# Reshaping a minibinder against aminodeoxychorismate lyase

The surface covered by this binder was made of loops and short stretches of helix on aminodeoxychorismate lyase from Agaricomycetidae. It offered leucines and tyrosines for nonpolar packing, arginines and aspartates for salt bridges, and serines and exposed backbone for hydrogen bonds.

Target sequence: MTTAEYELLLATRYDPLLERLGWNYDELRPSPFLLLRYHYDRLVAAVEQHGWREVAGLSYTTLKTAAQDAVSNAADNSARAYKVRITLSQSGTLTATATPTPPLAYDPTSPAFFKPNSDSGTLYGQVLAVTLDTQPTPTSLFTFTKTTRRQVYDDARSRAALPPVGATSSASSTLSEVILYNEHGAITEASVSNVAFYRSPHWITPRLSTGCLPGVLRRWMLEQGRIREAPDDDTFTLDNVKPGDWVLILNSVSGCRVGRIQEG

Starting minibinder, 83 residues: MAKKFNADAAFQAIGKILAKHGVDLDEVLQDFIRPMLERIAKQDDPEVQRRRKEFFAEQLLRVTGSQDNPELRRRIEAALRAQ

Co-folded model of the target and the binder:
């Protein structure tokens, strides 16, 4: 039996629209699960990083079946789109749930084409109000991997007056985010998302060496050339990210969204 | 004053155009199309509304696998301007 008080975590989106977009494949077939293979790759890497030998043999088929079953067994089976949350315990228990989420209003990767100098800021919906944290979040195994041990992120959200992750969502929920920085002053990510800043004409994301989560959509966006990693010698900090700067907010449930840095 | 955009009329027009091009307007496409047309209808600024119509056409062509169909693009754009 496991003695770990935390589990490894992923959250993805199920949405039939994803099968039509021509880029979301699973074994060369369109998939309604957003980048599920990427989630599996990250989960397996996290198993190794946490030293969880008990579950080192987790197969993709097992994960995929759990995701499919969660959608099939969803309590509200009238919805078309779901947030699919999966946890893996050290003892090997894989728990998957599906809760309704608004269907995609556009290809969730399209906001990387947003041009701040010529496009309306609301082209892709409401612009997130994004603030910078007031205390550093030291990097650790629990920032470099996605787990249920999220106290540092919950603290950052509390400092920014945001509700805890998983609180009751509303029509206006998640219209705000907080950007974190590490013990060296380098901006890493947001509380539930990776970030990319507009530096004309490119979207630039902090490097993994800053200690941010290797996000699934972040990985895809880099592979497609939609965003670029910051150069080693040009790190984002509280001094060079200013109110009014444009930012992309990247996660594998909501996709890519446009935000703007607010006054602290 | 500019004429208000009629989202219901646009929805019907888009559906007819898609049908002629062999695309069924199933529930997935309806859930995609209707909110975007409502966002167009809510905009009073003509330039923002024009850009949202272009955005709609771009996204619709993507989700119907029709990015390389200039005739379909023209018909969609014309239908949006007419509403």
């Amino acid at each position: 039996m496991t003695t770990a008080e935390y589990e490894l975590l992923l959250a993805t989106r199920y949405d039939p629209l994803l099968e039509r977009l021509g880029w979301n494949y699973d074994e060369l077939r369109p998939s309604p699960f957003l980048l599920l293979r990427y989630h599996y790759d990250r989960l397996v890497a996290a198993v190794e990083q946490h030293g969880w030998r008990e579950v080192a043999g987790l197969s993709y088929t097992t994960l995929k079946t759990a995701a499919q079953d969660a959608v099939s067994n969803a309590a509200d089976n009238s919805a078309r789109a779901y947030k699919v949350r999966i946890t893996l315990s050290q003892s090997g228990t894989l728990t998957a749930t599906a809760t309704p989420t608004p269907p995609l209003a556009y290809d969730p990767t399209s906001p990387a084409f947003f041009k701040p100098n010529s496009d309306s800021g609301t082209l892709y919906g409401q612009v997130l109000a994004v603030t910078l944290d007031t205390q550093p979040t030291p990097t650790s195994l629990f920032t470099f991997t996605k787990t249920t041990r999220r106290q540092v992120y919950d603290d950052a959200r509390s400092r920014a007056a945001l509700p805890p992750v998983g609180a009751t969502s509303s029509a206006s929920s998640t219209l705000s985010e907080v950007i974190l920085y590490n013990e060296h002053g380098a901006i890493t990510e947001a509380s539930v998302s990776n970030v990319a800043f507009y530096r004309s004409p490119h979207w630039i994301t902090p490097r993994l060496s800053t200690g941010c989560l290797p996000g699934v959509l972040r990985r895809w966006m880099l592979e497609q050339g939609r965003i670029r990693e910051a150069p080693d010698d040009d790190t984002f900090t509280l001094d060079n990210v200013k109110p009014g700067d444009w930012v992309l907010i990247l996660n594998s449930v909501s996709g890519c969204r446009v935000g703007r840095i607010q006054e602290g | 004053m500019a004429k208000k955009f009629n989202a219901d009329a646009a929805f019907q027009a888009i559906g007819k155009i898609l049908a002629k091009h062999g695309v069924d307007l199933d529930e997935v496409l309806q859930d995609f199309i209707r909110p975007m047309l409502e966002r167009i209808a809510k905009q009073d600024d003509p330039e923002v509304q024009r850009r949202r119509k272009e955005f709609f056409a771009e996204q619709l062509l993507r989700v119907t696998g029709s990015q390389d169909n200039p005739e379909l693009r023209r018909r969609i754009e014309a239908a949006l301007r007419a509403q």

In the starting model, the binder's loop residue D26 formed a salt bridge with target R20, while E27 and D31 on helix 2 paired with target R80. Binder V28 and F32 lay against target L17. Helix 3 of the binder ran across target Y106 and D107 and reached the target loop from D119 to Y124.

All structures and binding effects described here were computed, and none was measured in an experiment. Each variant was compared with its parent, the best design at that point.

## R39Y/F55L

The binder bearing R39Y/F55L was predicted to underperform the parent. On helix 2, R39 had no lasting contact, whereas Y39 lay against target Y124 and G125 and hydrogen-bonded to the backbone from L123 to G125. On helix 3, F55 had covered target Y106, L123 and Y124, but the smaller leucine reached only Y124. Binder V28 also lost target L17.

The lost aromatic packing may have outweighed the tyrosine's gains, although the changes were not tested separately. Neither was kept.

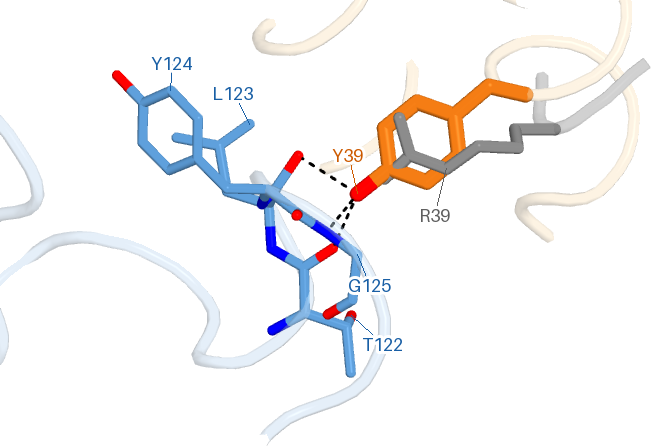
R39Y near target T122, L123, Y124 and G125, with the old side chain in gray, the new one in orange and target residues in blue. Dashes in these pictures mark polar contacts in a single prediction; the description keeps to bonds found in a majority of the models.

## E27N/D31L

Introducing E27N/D31L brought a steep decline in predicted binding. In the parent, both helix 2 carboxylates rested against target R80 and formed salt bridges with it. The variant could not be placed reliably on the target, so its contacts were unknown. Asparagine and leucine are uncharged, which suggests that leaving R80 without an acidic partner was costly. The parent stayed.

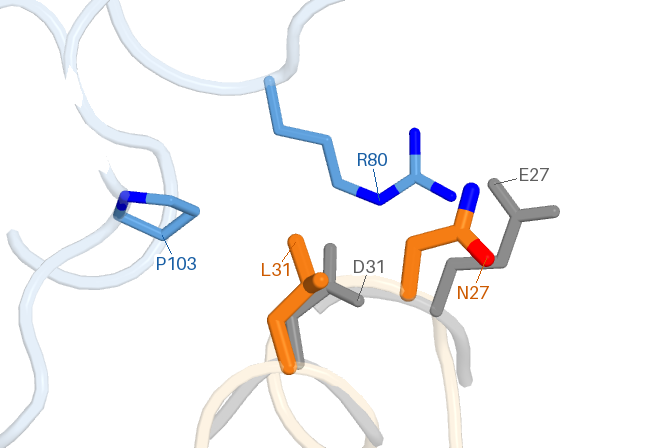
E27N/D31L laid onto the parent's pose, beside target R80 and P103.

## E27M/L29K

The E27M/L29K variant showed far poorer predicted binding and was dropped. Methionine removed the charge that had paired with target R80, and lysine put a positive charge where L29, also on helix 2, had leaned on target R20. Lost attraction and added repulsion were both plausible, but the modelled binding mode was too uncertain to confirm either.

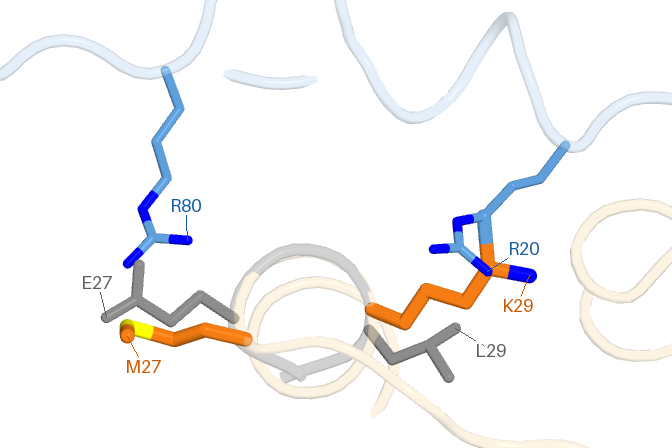
E27M/L29K with target R20 and R80.

## P35G/R52K

The modelled interaction between the target and the P35G/R52K variant benefited. Position 35 on helix 2 made no persistent contact as either proline or glycine. On helix 3, R52 had hydrogen-bonded to the side chain and backbone of target T122, while K52 settled against L123 instead. Binder L29 lost its contact with target R20.

These contacts did not readily explain the gain. Removing a proline may have eased strain in helix 2, but neither change could be credited alone. Both were carried forward.

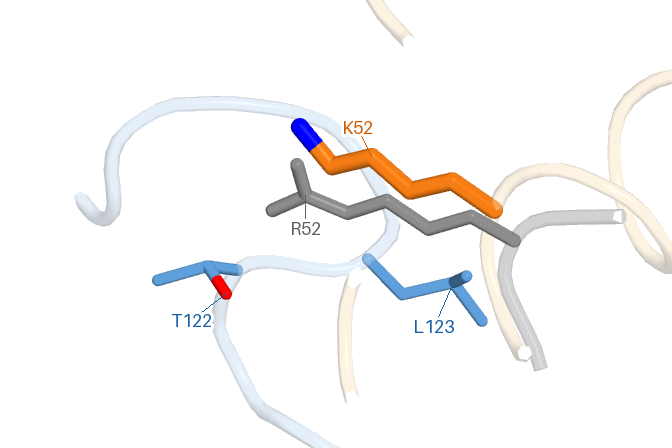
R52K with target T122 and L123.

## R62L

Grafting R62L onto the parent improved its predicted grip on the target. R62, on helix 3, had formed a salt bridge with target D107. Leucine gave that up but still touched D107 and also reached target L21. Exposed salt bridges often contribute little because water competes for both partners, so covering a nonpolar side chain was probably the better bargain. This variant became the parent.

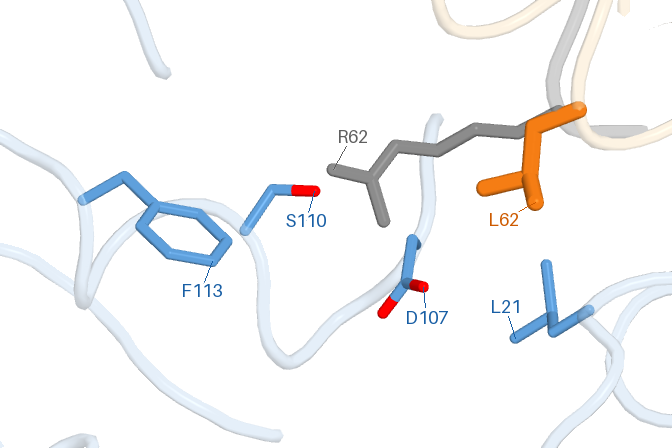
R62L among target L21, D107, S110 and F113.

## R39P

The binder bearing R39P fell far short of the parent in predicted binding and was discarded. In this parent, R39 rested on target A105; with proline, no dependable binding arrangement emerged. Proline lacks the amide hydrogen needed for helical hydrogen bonding, so it may have distorted helix 2 as well as removing a contact.

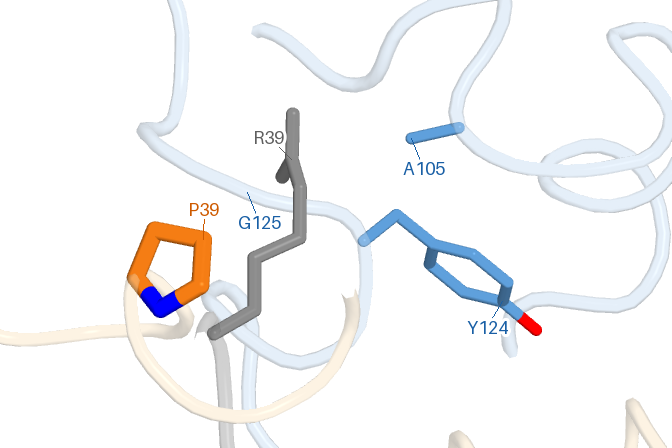
R39P laid onto the parent's pose, near target A105, Y124 and G125.

## D31P

Introducing D31P produced a large drop in computed binding. Proline lay against target R80 as aspartate had, and the backbones of binder E27 and V63 gained hydrogen bonds to target R80 and R20, respectively. The contacts alone therefore did not account for the drop. Likely causes were the loss of negative charge near R80 and strain in helix 2. D31 was retained.

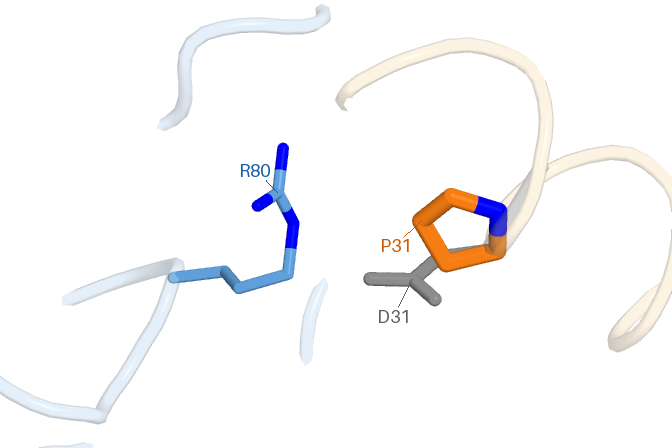
D31P beside target R80.

## R51L/L62W

The R51L/L62W variant showed much poorer predicted binding and was set aside. On the parent's helix 3, R51 touched target L123, and L62 fitted against target L21 and D107. The variant's placement was too uncertain for new contacts to be read. Tryptophan may have been too bulky at 62, or leucine poorly suited to the polar loop facing 51.

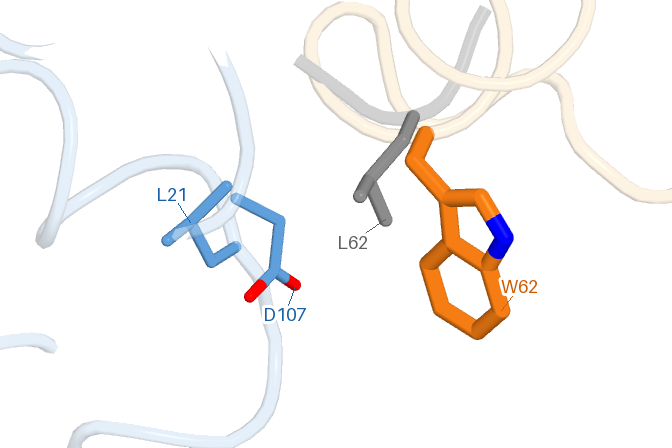
L62W with target L21 and D107.

## K52D/V63I

The predicted interaction between the target and the K52D/V63I variant suffered. Both changes lay on helix 3. K52 had rested on target L123, whereas the short aspartate found no stable partner. I63 kept valine's packing against target L17 and R20 and added a hydrogen bond from its backbone to R20.

Elsewhere, binder M36 gained target Y106, and binder R39 and F55 gained target L123. Binder F32, R39 and V48 lost target L17, A105 and S120, respectively. With such widespread shifts, the decline could not be assigned to either change, and neither was kept.

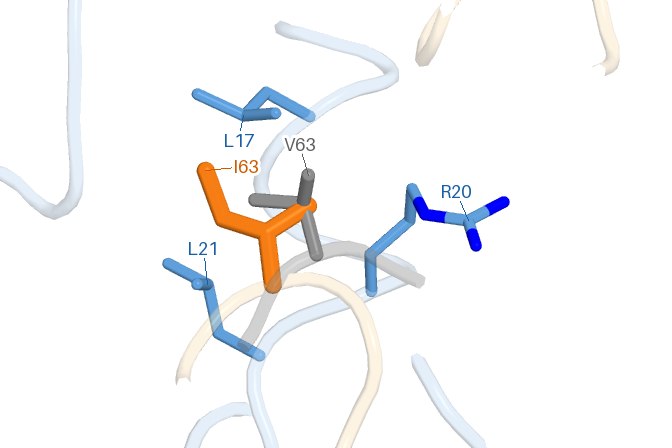
V63I with target L17, R20 and L21.

## D26P/D31E

Grafting D26P/D31E onto the parent greatly loosened its predicted grip. Proline removed the loop carboxylate that had paired with target R20, while glutamate kept the charge facing target R80 but lengthened the side chain. No trustworthy model of the complex resulted. A lost salt bridge, a stiffer loop or a poorer fit at 31 could each have contributed. The parent was unchanged.

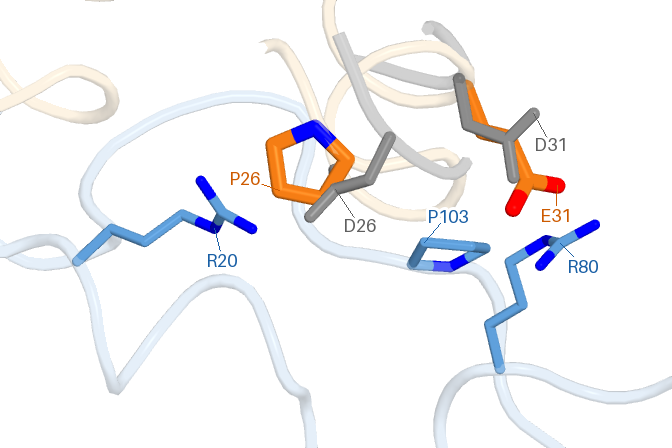
D26P/D31E laid onto the parent's pose, with target R20, R80 and P103.

## R51Q/Q83F

The binder bearing R51Q/Q83F was predicted to outperform the parent. Where R51 had touched target L123, Q51 lay against D119 and hydrogen-bonded to the backbone and side chain of S120. Binder K52 exchanged its packing on target L123 for a hydrogen bond to that residue's backbone. The binder's terminal position 83 had no consistent contact before or after.

Glutamine's amide can both donate and accept hydrogen bonds, which suits a serine-rich loop. It was the likelier source of the gain, although a contribution from F83 could not be excluded. Both changes entered the parent.

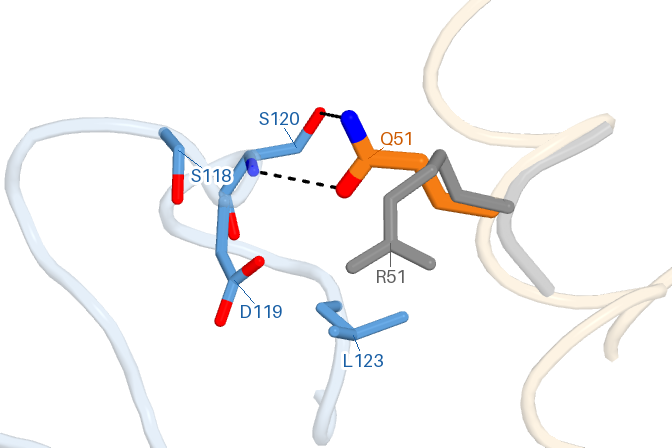
R51Q with target S118, D119, S120 and L123.

## Q51F

Introducing Q51F led to a sharp decline in predicted binding. Phenylalanine only grazed target L123, and glutamine's contacts with target D119 and S120 disappeared, as did the hydrogen bond from binder K52 to target L123. A phenyl ring cannot replace an amide's hydrogen bonds, so this single change supported a polar role for position 51. Q51 stayed.

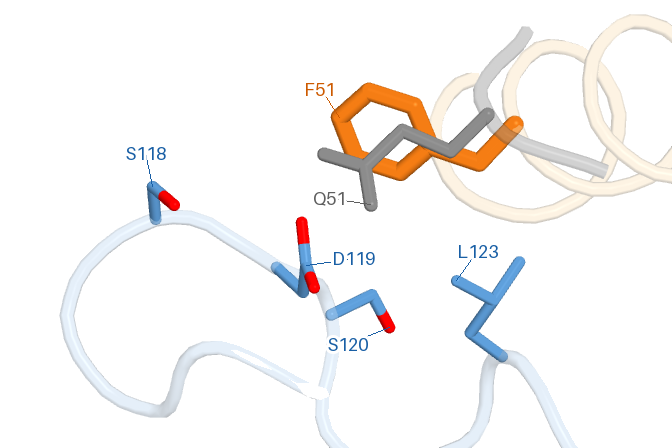
Q51F with target S118, D119, S120 and L123.

## F55W

The F55W variant showed poorer computed binding. In this parent, F55 sat against target Y106, S110 and Y124. Tryptophan covered Y106, L123 and Y124 and hydrogen-bonded to S110, but binder Q59 lost its own hydrogen bond to that serine. The larger ring apparently gained a bond at a neighbor's expense. Together with the earlier leucine variant, this suggested that phenylalanine suited the space, and it was retained.

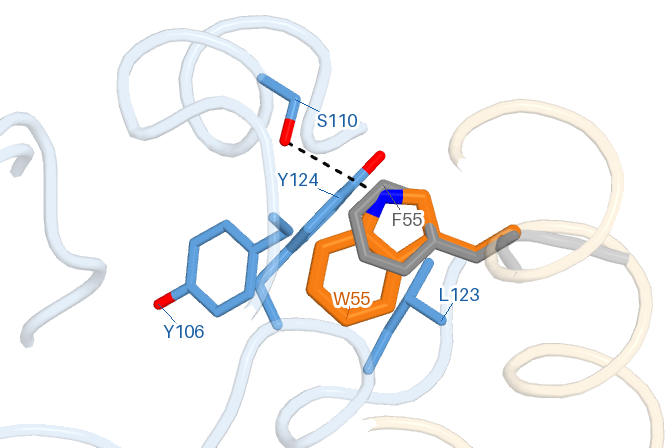
F55W among target Y106, S110, L123 and Y124.

## V63Y

The modelled interaction between the target and the V63Y variant suffered badly. Tyrosine preserved valine's contacts with target L17 and R20, reached L21 and Y106, and hydrogen-bonded to R20 and the backbone of Y106 and D107. Binder K52 and F55 gained packing on target L123, although K52 lost its hydrogen bond there.

The richer contacts did not explain the result. Fitting a large ring into this space may have pushed helix 3 into a less favorable position. V63 was kept.

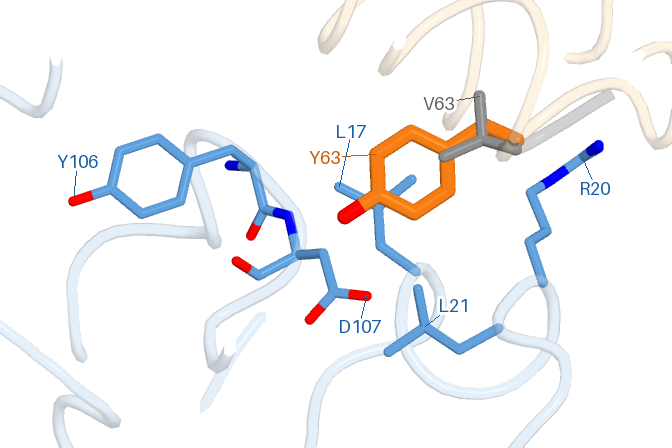
V63Y among target L17, R20, L21, Y106 and D107.

## The resulting design

The best design carried P35G/R51Q/R52K/R62L/Q83F. It was predicted to bind far better than the starting minibinder, and its interface was modelled with confidence.

Final sequence: MAKKFNADAAFQAIGKILAKHGVDLDEVLQDFIRGMLERIAKQDDPEVQRQKKEFFAEQLLLVTGSQDNPELRRRIEAALRAF

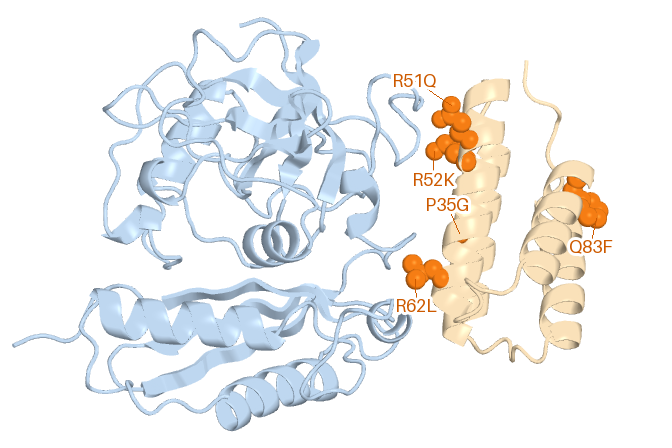
The whole final complex, with the target in pale blue, the binder in pale orange and side chains that differ from the start as orange spheres.

## What this target wants from a binder

The predictions favored aspartates at binder positions 26 and 31, facing target R20 and R80. Beside them, nonpolar V28, F32 and M36 covered the target patch formed by P16, L17, A105 and Y106.

On helix 3, they favored polar side chains at 51 and 52, with glutamine bonding to target S120 and lysine to the backbone of T122 and L123. Binder F55 supplied a moderately sized ring against target Y106 and Y124, and Q59 bonded to target D107 and S110. Compact aliphatic residues, L62 and V63, suited the target helix bearing L17, R20 and L21.

The predictions disfavored new prolines in helix 2, phenylalanine at 51, tryptophan at 55 and tyrosine at 63. Removing the acids at 26 or 27, making 52 acidic or enlarging 62 to tryptophan also fared poorly, though only paired changes tested these. Overall, they favored side chains matched in size and polarity to the local surface over larger ones that merely touched more of it.